The surface this binder covers on Ten1, a CST complex subunit from Teratosphaeriaceae, is largely hydrophobic and spans several strands, a helix and neighbouring loops. Nothing here was measured: the structures and the effects on binding are all computed predictions.

Target: MPEPSRLVKLGQLHQIDKGSKVRFLACVHNYDGQTARLTLKDRYPATSPGTPTAIVSIHGVIDGMNHELLETGAWLNVMGYVRSSPPDLVTSKPNRSKTARLTYIEATMIWSAGAIKLDVYQAAVTSLQETATIEPPD

Starting binder: NNYMAALLKYMSPEDAYKDVESFLQMAAFTFPEYKDEFKSLRKQVKKLRKSGSKDLKKLLKIAQKAERIVFQ

This is the structural model for those sequences.
């Protein structure tokens, strides 16, 4: 049934179970208009092949997005569900993805993150995760 | 769920207002069946921002009302 969204770092998405609702901060590196998919990373620029990457389907939300949110270098809040990668991503051109940490997200909402600094976001995520996961028997 | 509380705790009041206003604007567009609810919440945020309040407790309550709609 409805699951509360989890505030996470993009680099943690690979640890999140499919079907989970997440919220994360990310930067646009590419938009593929034919598939309505964004390639998002947790930094800009990103030159390392190991940089955590999310492929985000925006098909369900694109009508509400300003063109500026699709531009390379834009920082976004993303809320959506972790899904299994579609077959075309697995068999896509090899030069499109160089990382083993590719995660596929079906977006339910996207909005500008220009007011949020990356280090503030990461500190907030760490704080929330410590509160939510610290529940020892003693 | 207190993820919004954690995020706003680390933000300056100015940045927190900007983030919540951006969230509410997109939520109103994304969920047009709740447009009037989100418009009311946006007005509350604008009033709170104009009052100069730096106490984010009221801002958090407004954001959490919107989150329940968005997550449901």
């Amino acid at each position: 049934m409805p699951e509360p969204s989890r505030l996470v770092k993009l680099g943690q998405l690979h640890q999140i179970d499919k079907g989970s609702k997440v919220r994360f901060l990310a930067c646009v590196h590419n938009y593929d208009g034919q598939t309505a998919r964004l390639t998002l990373k947790d930094r800009y620029p990103a030159t390392s092949p190991g940089t955590p990457t999310a492929i985000v389907s925006i098909h369900g939300v694109i009508d509400g997005m300003n063109h500026e949110l699709l531009e390379t270098g834009a920082w976004l809040n993303v809320m959506g569900y972790v899904r299994s990668s579609p077959p075309d991503l697995v068999t896509s051109k090899p030069n499109r993805s160089k990382t083993a940490r590719l995660t596929y997200i079906e977006a339910t909402m996207i909005w500008s993150a220009g007011a949020i600094k990356l280090d503030v976001y990461q500190a907030a995520v760490t704080s929330l995760q410590e509160t939510a996961t610290i529940e020892p028997p003693d | 769920n207190n993820y919004m509380a954690a995020l706003l705790k680390y933000m300056s009041p100015e940045d927190a207002y900007k983030d919540v206003e951006s969230f509410l604007q997109m939520a109103a567009f994304t969920f047009p069946e709740y447009k009037d609810e989100f418009k009311s919440l946006r007005k509350q945020v604008k009033k709170l921002r104009k009052s100069g309040s730096k106490d984010l407790k009221k801002l958090l309550k407004i954001a959490q009302k919107a989150e329940r709609i968005v997550f449901q």

The binder's first helix and following loop began against the target helix bearing Y121, A124 and L128. Its second helix crossed target M109 and W111, and its fourth reached target M79. Each mutant was built from and compared with the reference, meaning the best design up to then.

The first mutant swapped Y to D at position 10 and R to L at 42, and the model suggested lower affinity. Binder loop residue Y10 had rested on target V120, A123, A124 and S127, while R42, in helix 3, had no stable contact. Losing the ring may have mattered, but no reliable pose emerged to show it.

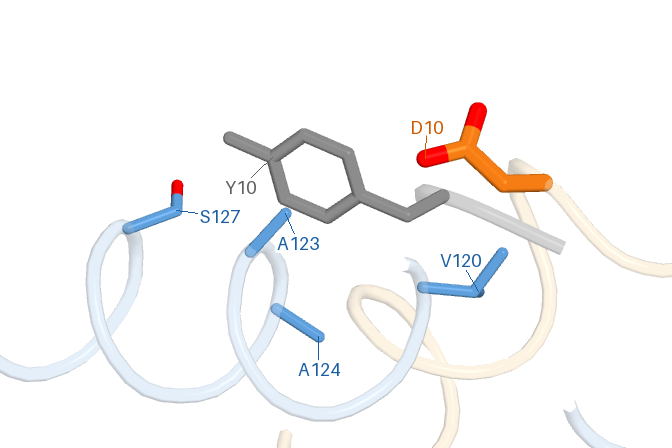
Y to D at 10 beside target V120, A123, A124 and S127, with the old side chain gray, the new one orange and target residues blue. Dashes in these pictures mark polar contacts in a single prediction; a bond that most other predictions lack is treated as absent in the text.

With F to L at position 71 and Q to W at 72, the next mutant was probably as good a binder as the reference. At the end of helix 4, leucine kept target M79 but lost S5, while the new tryptophan only grazed target M1 and P2. The reference stayed.

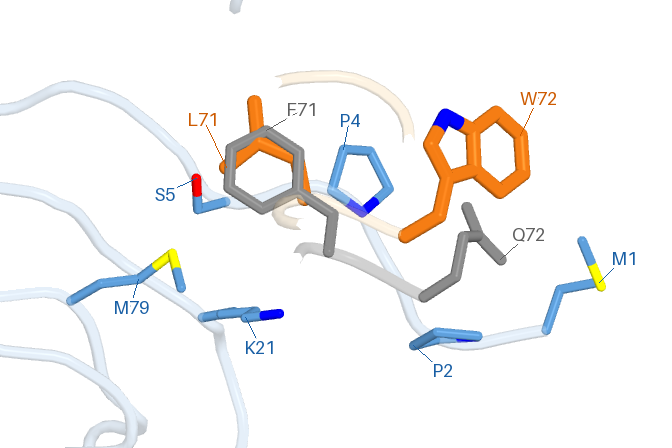
F to L at 71 and Q to W at 72, with target M1, P2, P4, S5, K21 and M79.

Combining M to L at position 4, A to V at 27, V to I at 70 and F to W at 71 was likely a setback. Three of these swaps added bulk at positions near target M109 or M79, so crowding is plausible. The pose was too uncertain to blame any one of them.

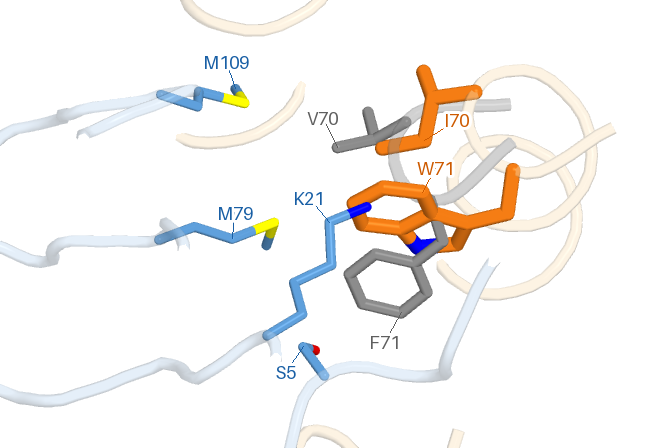
F to W at 71 and V to I at 70, laid onto the earlier pose, with target S5, K21, M79 and M109.

Swapping L to V at position 7 and S to W at 22 seemingly lowered the predicted affinity. Binder L7 had leaned on target Y121 and A124, and S22 had brushed target W111 and S112. Valine may have been too short or tryptophan too large, but there was no trustworthy pose to check.

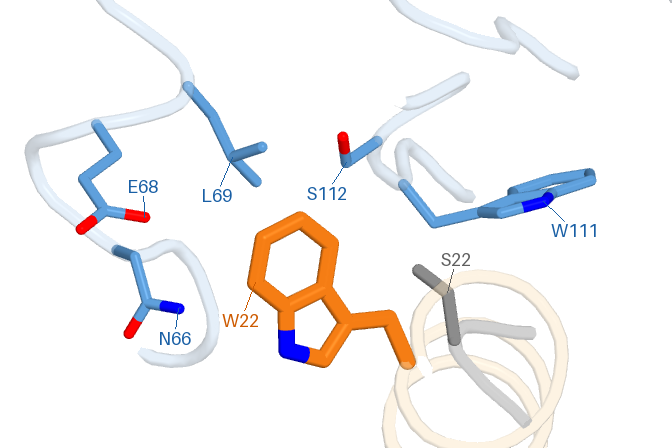
S to W at 22, with target N66, E68, L69, W111 and S112.

Y to D at position 10, now with D to T at 19, probably made binding much tighter in the model, and this became the reference. The pose shifted. D10 only skimmed target K117 and V120, and T19, in helix 2, lay lightly along target W111 to G114, whereas D19 had pressed on I116. Binder Y3 gained hydrogen bonds to target N77 and Y121. Removing a charge from beside hydrophobic I116 may have helped the binder settle, though neither swap was tested alone.

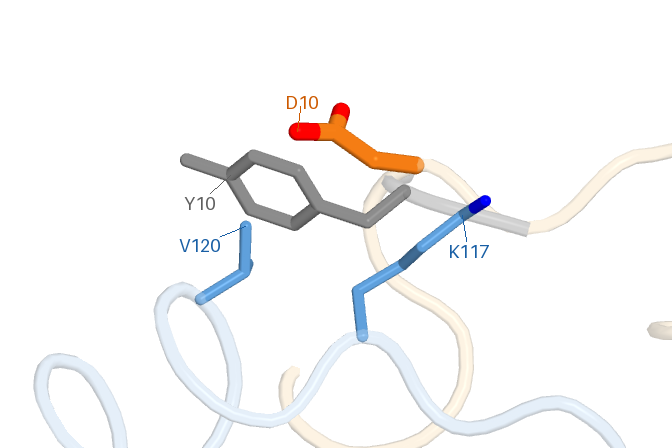
Y to D at 10, with the old binder laid onto the new pose, beside target K117 and V120.

The model suggested that Y to F at position 3 with A to F at 6 left affinity far lower. Without its hydroxyl, residue 3 lost the hydrogen bonds to target N77 and Y121. F6 did reach target A124 and L128, but the binder's L7 came off target N77 and Y121, as though the extra bulk had pried helix 1 away.

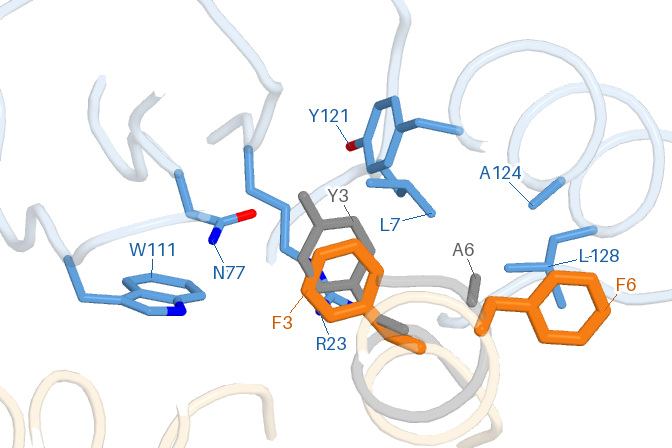
Y to F at 3 and A to F at 6, with target L7, R23, N77, W111, Y121, A124 and L128.

Against the reference, the mutant with F to M at position 23 and F to L at 29 was predicted to be the weaker binder. In helix 2, residue 23 kept target W111 but lost M109. F29 had covered target V61, D63 and G64, whereas leucine hardly reached G64. Broad rings may fill this surface better than aliphatic chains.

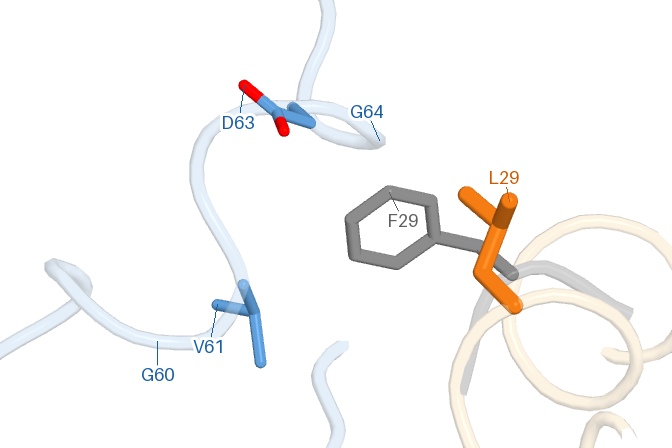
F to L at 29, with target G60, V61, D63 and G64.

Y to F at position 3 with Q to R at 25 was likely a step backward. Arginine preserved glutamine's hydrogen bond to the backbone of target G64, while F3 again lost the bonds to target N77 and Y121. That points toward the missing hydroxyl, without clearing the arginine.

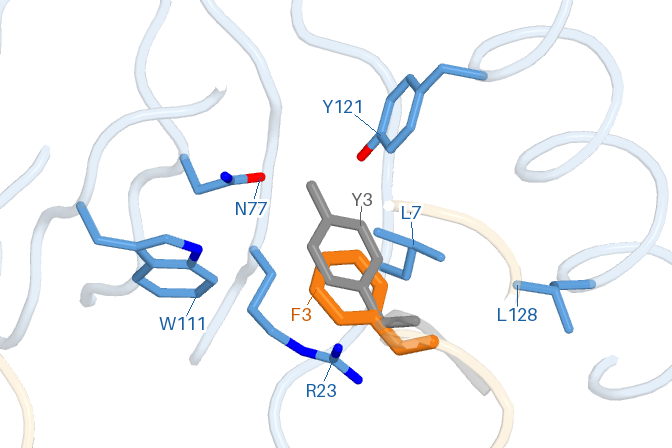
Y to F at 3, with target L7, R23, N77, W111, Y121 and L128.

After M to L at position 26 and F to H at 29, the computed affinity appeared far lower. Binder M26 had nestled among target G64, M65, M109, I110 and W111. Branched leucine may fit there less well than flexible methionine, and histidine is more polar than the ring it replaced. With no dependable pose, both ideas remain guesses.

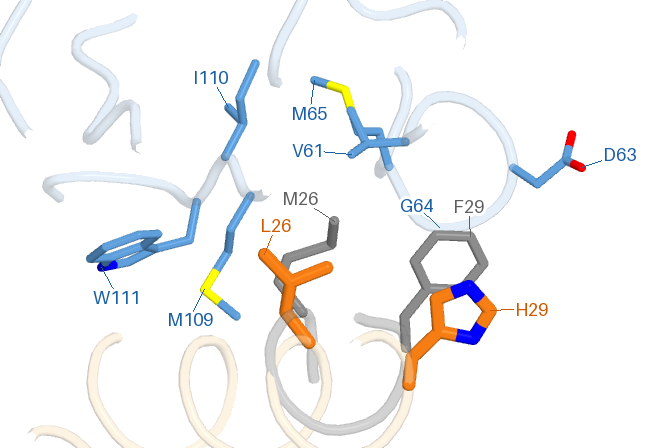
M to L at 26 and F to H at 29, with target V61, D63, G64, M65, M109, I110 and W111.

M to G at position 11 and S to G at 22 probably left binding much looser in the model. Loop residue 11 lost its contact with target I116, and residue 22 lost its hydrogen bond to the backbone of target S112. Glycine also tends to destabilize helices, which could have added to the cost at 22.

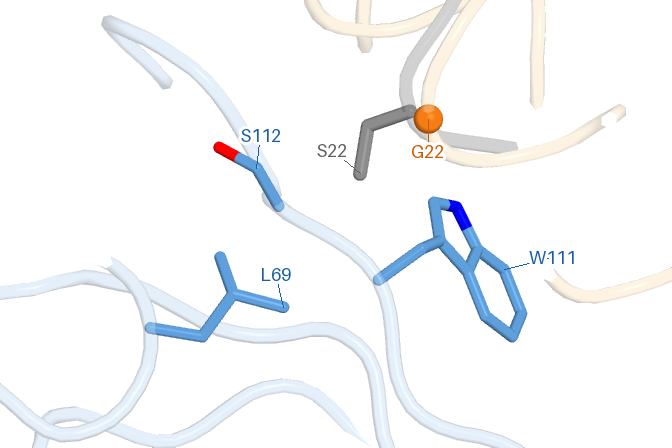
S to G at 22, with target L69, W111 and S112.

The model suggested that D to A at position 15 and E to D at 33 left affinity about where it was. Alanine touched target A115 more lightly than aspartate had, and loop residue 33 had no lasting contact either way. Neither swap was kept.

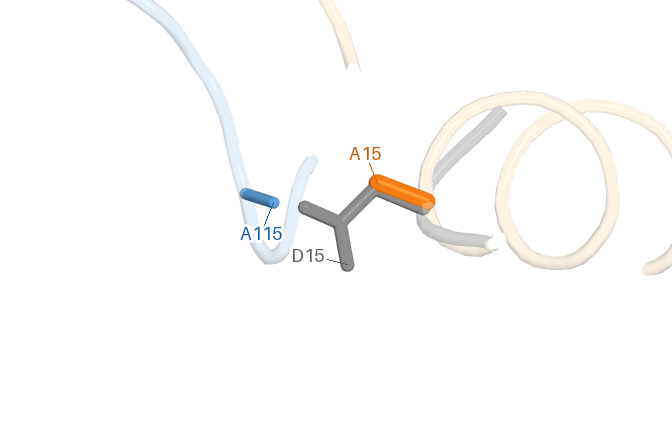
D to A at 15, with target A115.

Compared with the reference, the mutant with T to S at position 30 and L to K at 60 was probably the stronger binder, and both swaps were carried forward. S30, in helix 2, stayed on target M109 and added a hydrogen bond to the backbone of target T108. Binder F31 and V70 also gained contact with target M79. Dropping threonine's methyl may have allowed a closer fit, although K60, away from the interface, could have contributed indirectly.

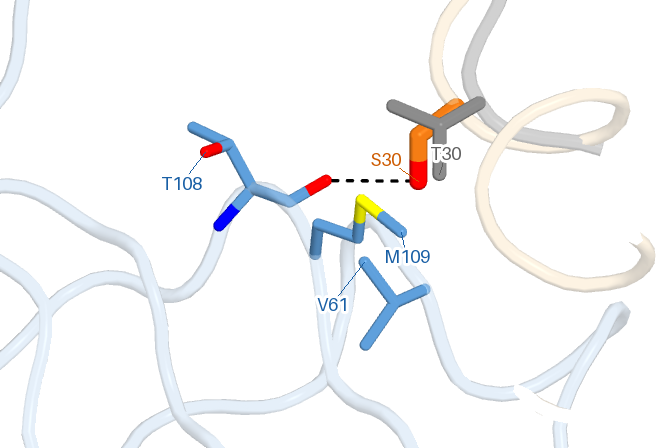
T to S at 30, with target V61, T108 and M109.

N to S at position 2, L to I at 8, R to L at 42 and Q to K at 64 were together likely an improvement, and gave the next reference. Only S2 reached the target, just grazing L128. Binder N1 and Y3 gained contact with target L128, and D10 with V120, while Y3 lost target W111 and its hydrogen bond to Y121. These contacts do not clearly explain the gain.

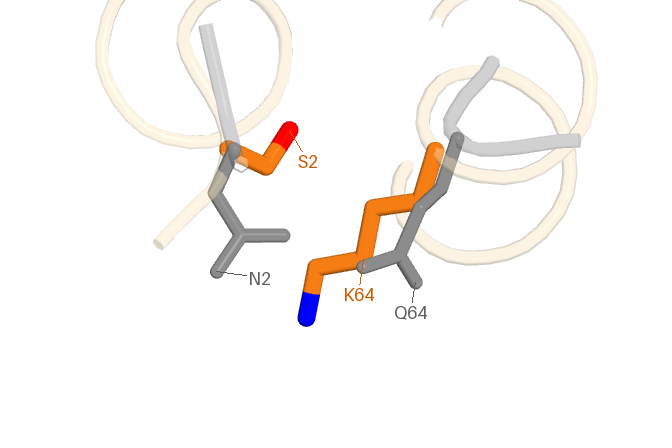
N to S at 2 and Q to K at 64, with no target residue close enough to draw.

L to F at position 7 with F to Y at 23 seemingly cut the predicted affinity sharply. F7 added target N77, A113 and Y121 to its contact with I116, and Y23 kept target M109 and W111. However, binder D10 lost a backbone hydrogen bond to target K117, and M11 left target I116. The larger ring at 7 may have displaced that loop, or the hydroxyl at 23 may have suited its greasy surroundings poorly.

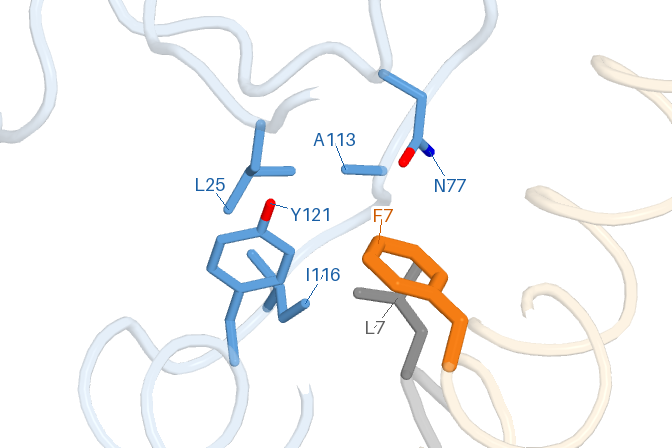
L to F at 7, with target L25, N77, A113, I116 and Y121.

D to N at position 15 and F to M at 29 probably loosened binding in the model. N15 merely brushed target A115, and M29 kept target V61 and G64 but lost D63. The binder's loop again let go of target K117 and I116. Since alanine had been tolerated at 15, the lost ring is the likelier cause.

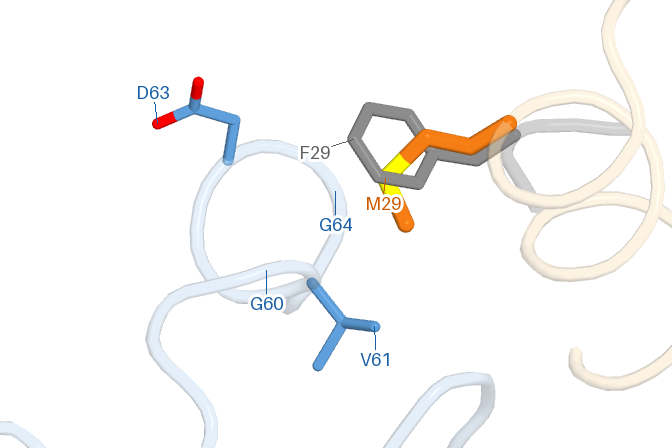
F to M at 29, with target G60, V61, D63 and G64.

The model suggested that Y to L at position 3 and F to T at 71 left affinity far lower. L3 kept several hydrophobic contacts but could not hydrogen bond to target N77, and T71 gave up the ring's contacts with target R23 and W111. A new backbone hydrogen bond from T71 to target S5 and a salt bridge from binder E67 to target R23 apparently could not compensate.

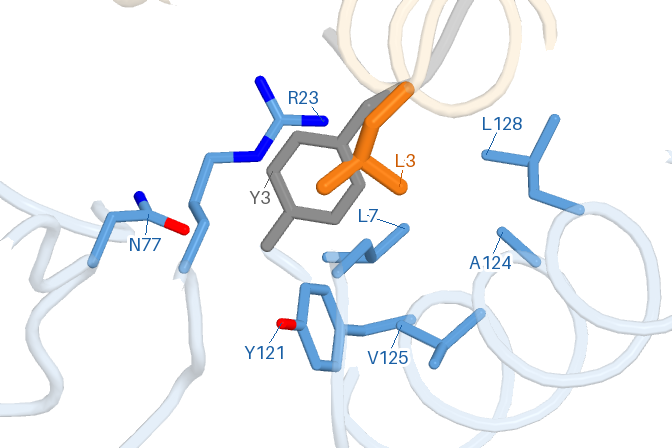
Y to L at 3, with target L7, R23, N77, Y121, A124, V125 and L128.

The best design overall therefore carried S2, I8, D10, T19, S30, L42, K60 and K64. It was predicted to bind far better than the start, with a confidently modelled interface.

Final binder: NSYMAALIKDMSPEDAYKTVESFLQMAAFSFPEYKDEFKSLLKQVKKLRKSGSKDLKKLKKIAKKAERIVFQ

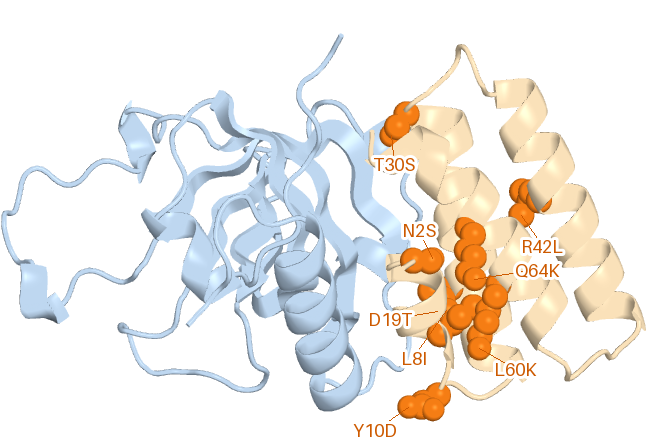
The final complex, with the target pale blue, the binder pale orange and side chains that differ from the start as orange spheres.

Since every mutant combined swaps, the preferences at single positions are inferences. The predictions favor a hydrophobic centre over target M109 and W111, supplied by binder F23 and M26. Around it, they favor F29 across target V61, D63 and G64, V70 and F31 on target M79, and L7 and M11 on target I116. Position 71 appears to need a sizeable hydrophobic side chain.

Among polar contacts, they favor tyrosine at 3 for its hydrogen bond to target N77, and small serines at 22 and 30 to reach the target backbone at S112 and T108. Aspartate at 10 was favored once threonine occupied 19. The swaps to avoid appear to be those that remove the hydroxyl at 3, replace the phenylalanine at 29, put glycine at 11 and 22, or force large rings into 6, 7 or 22.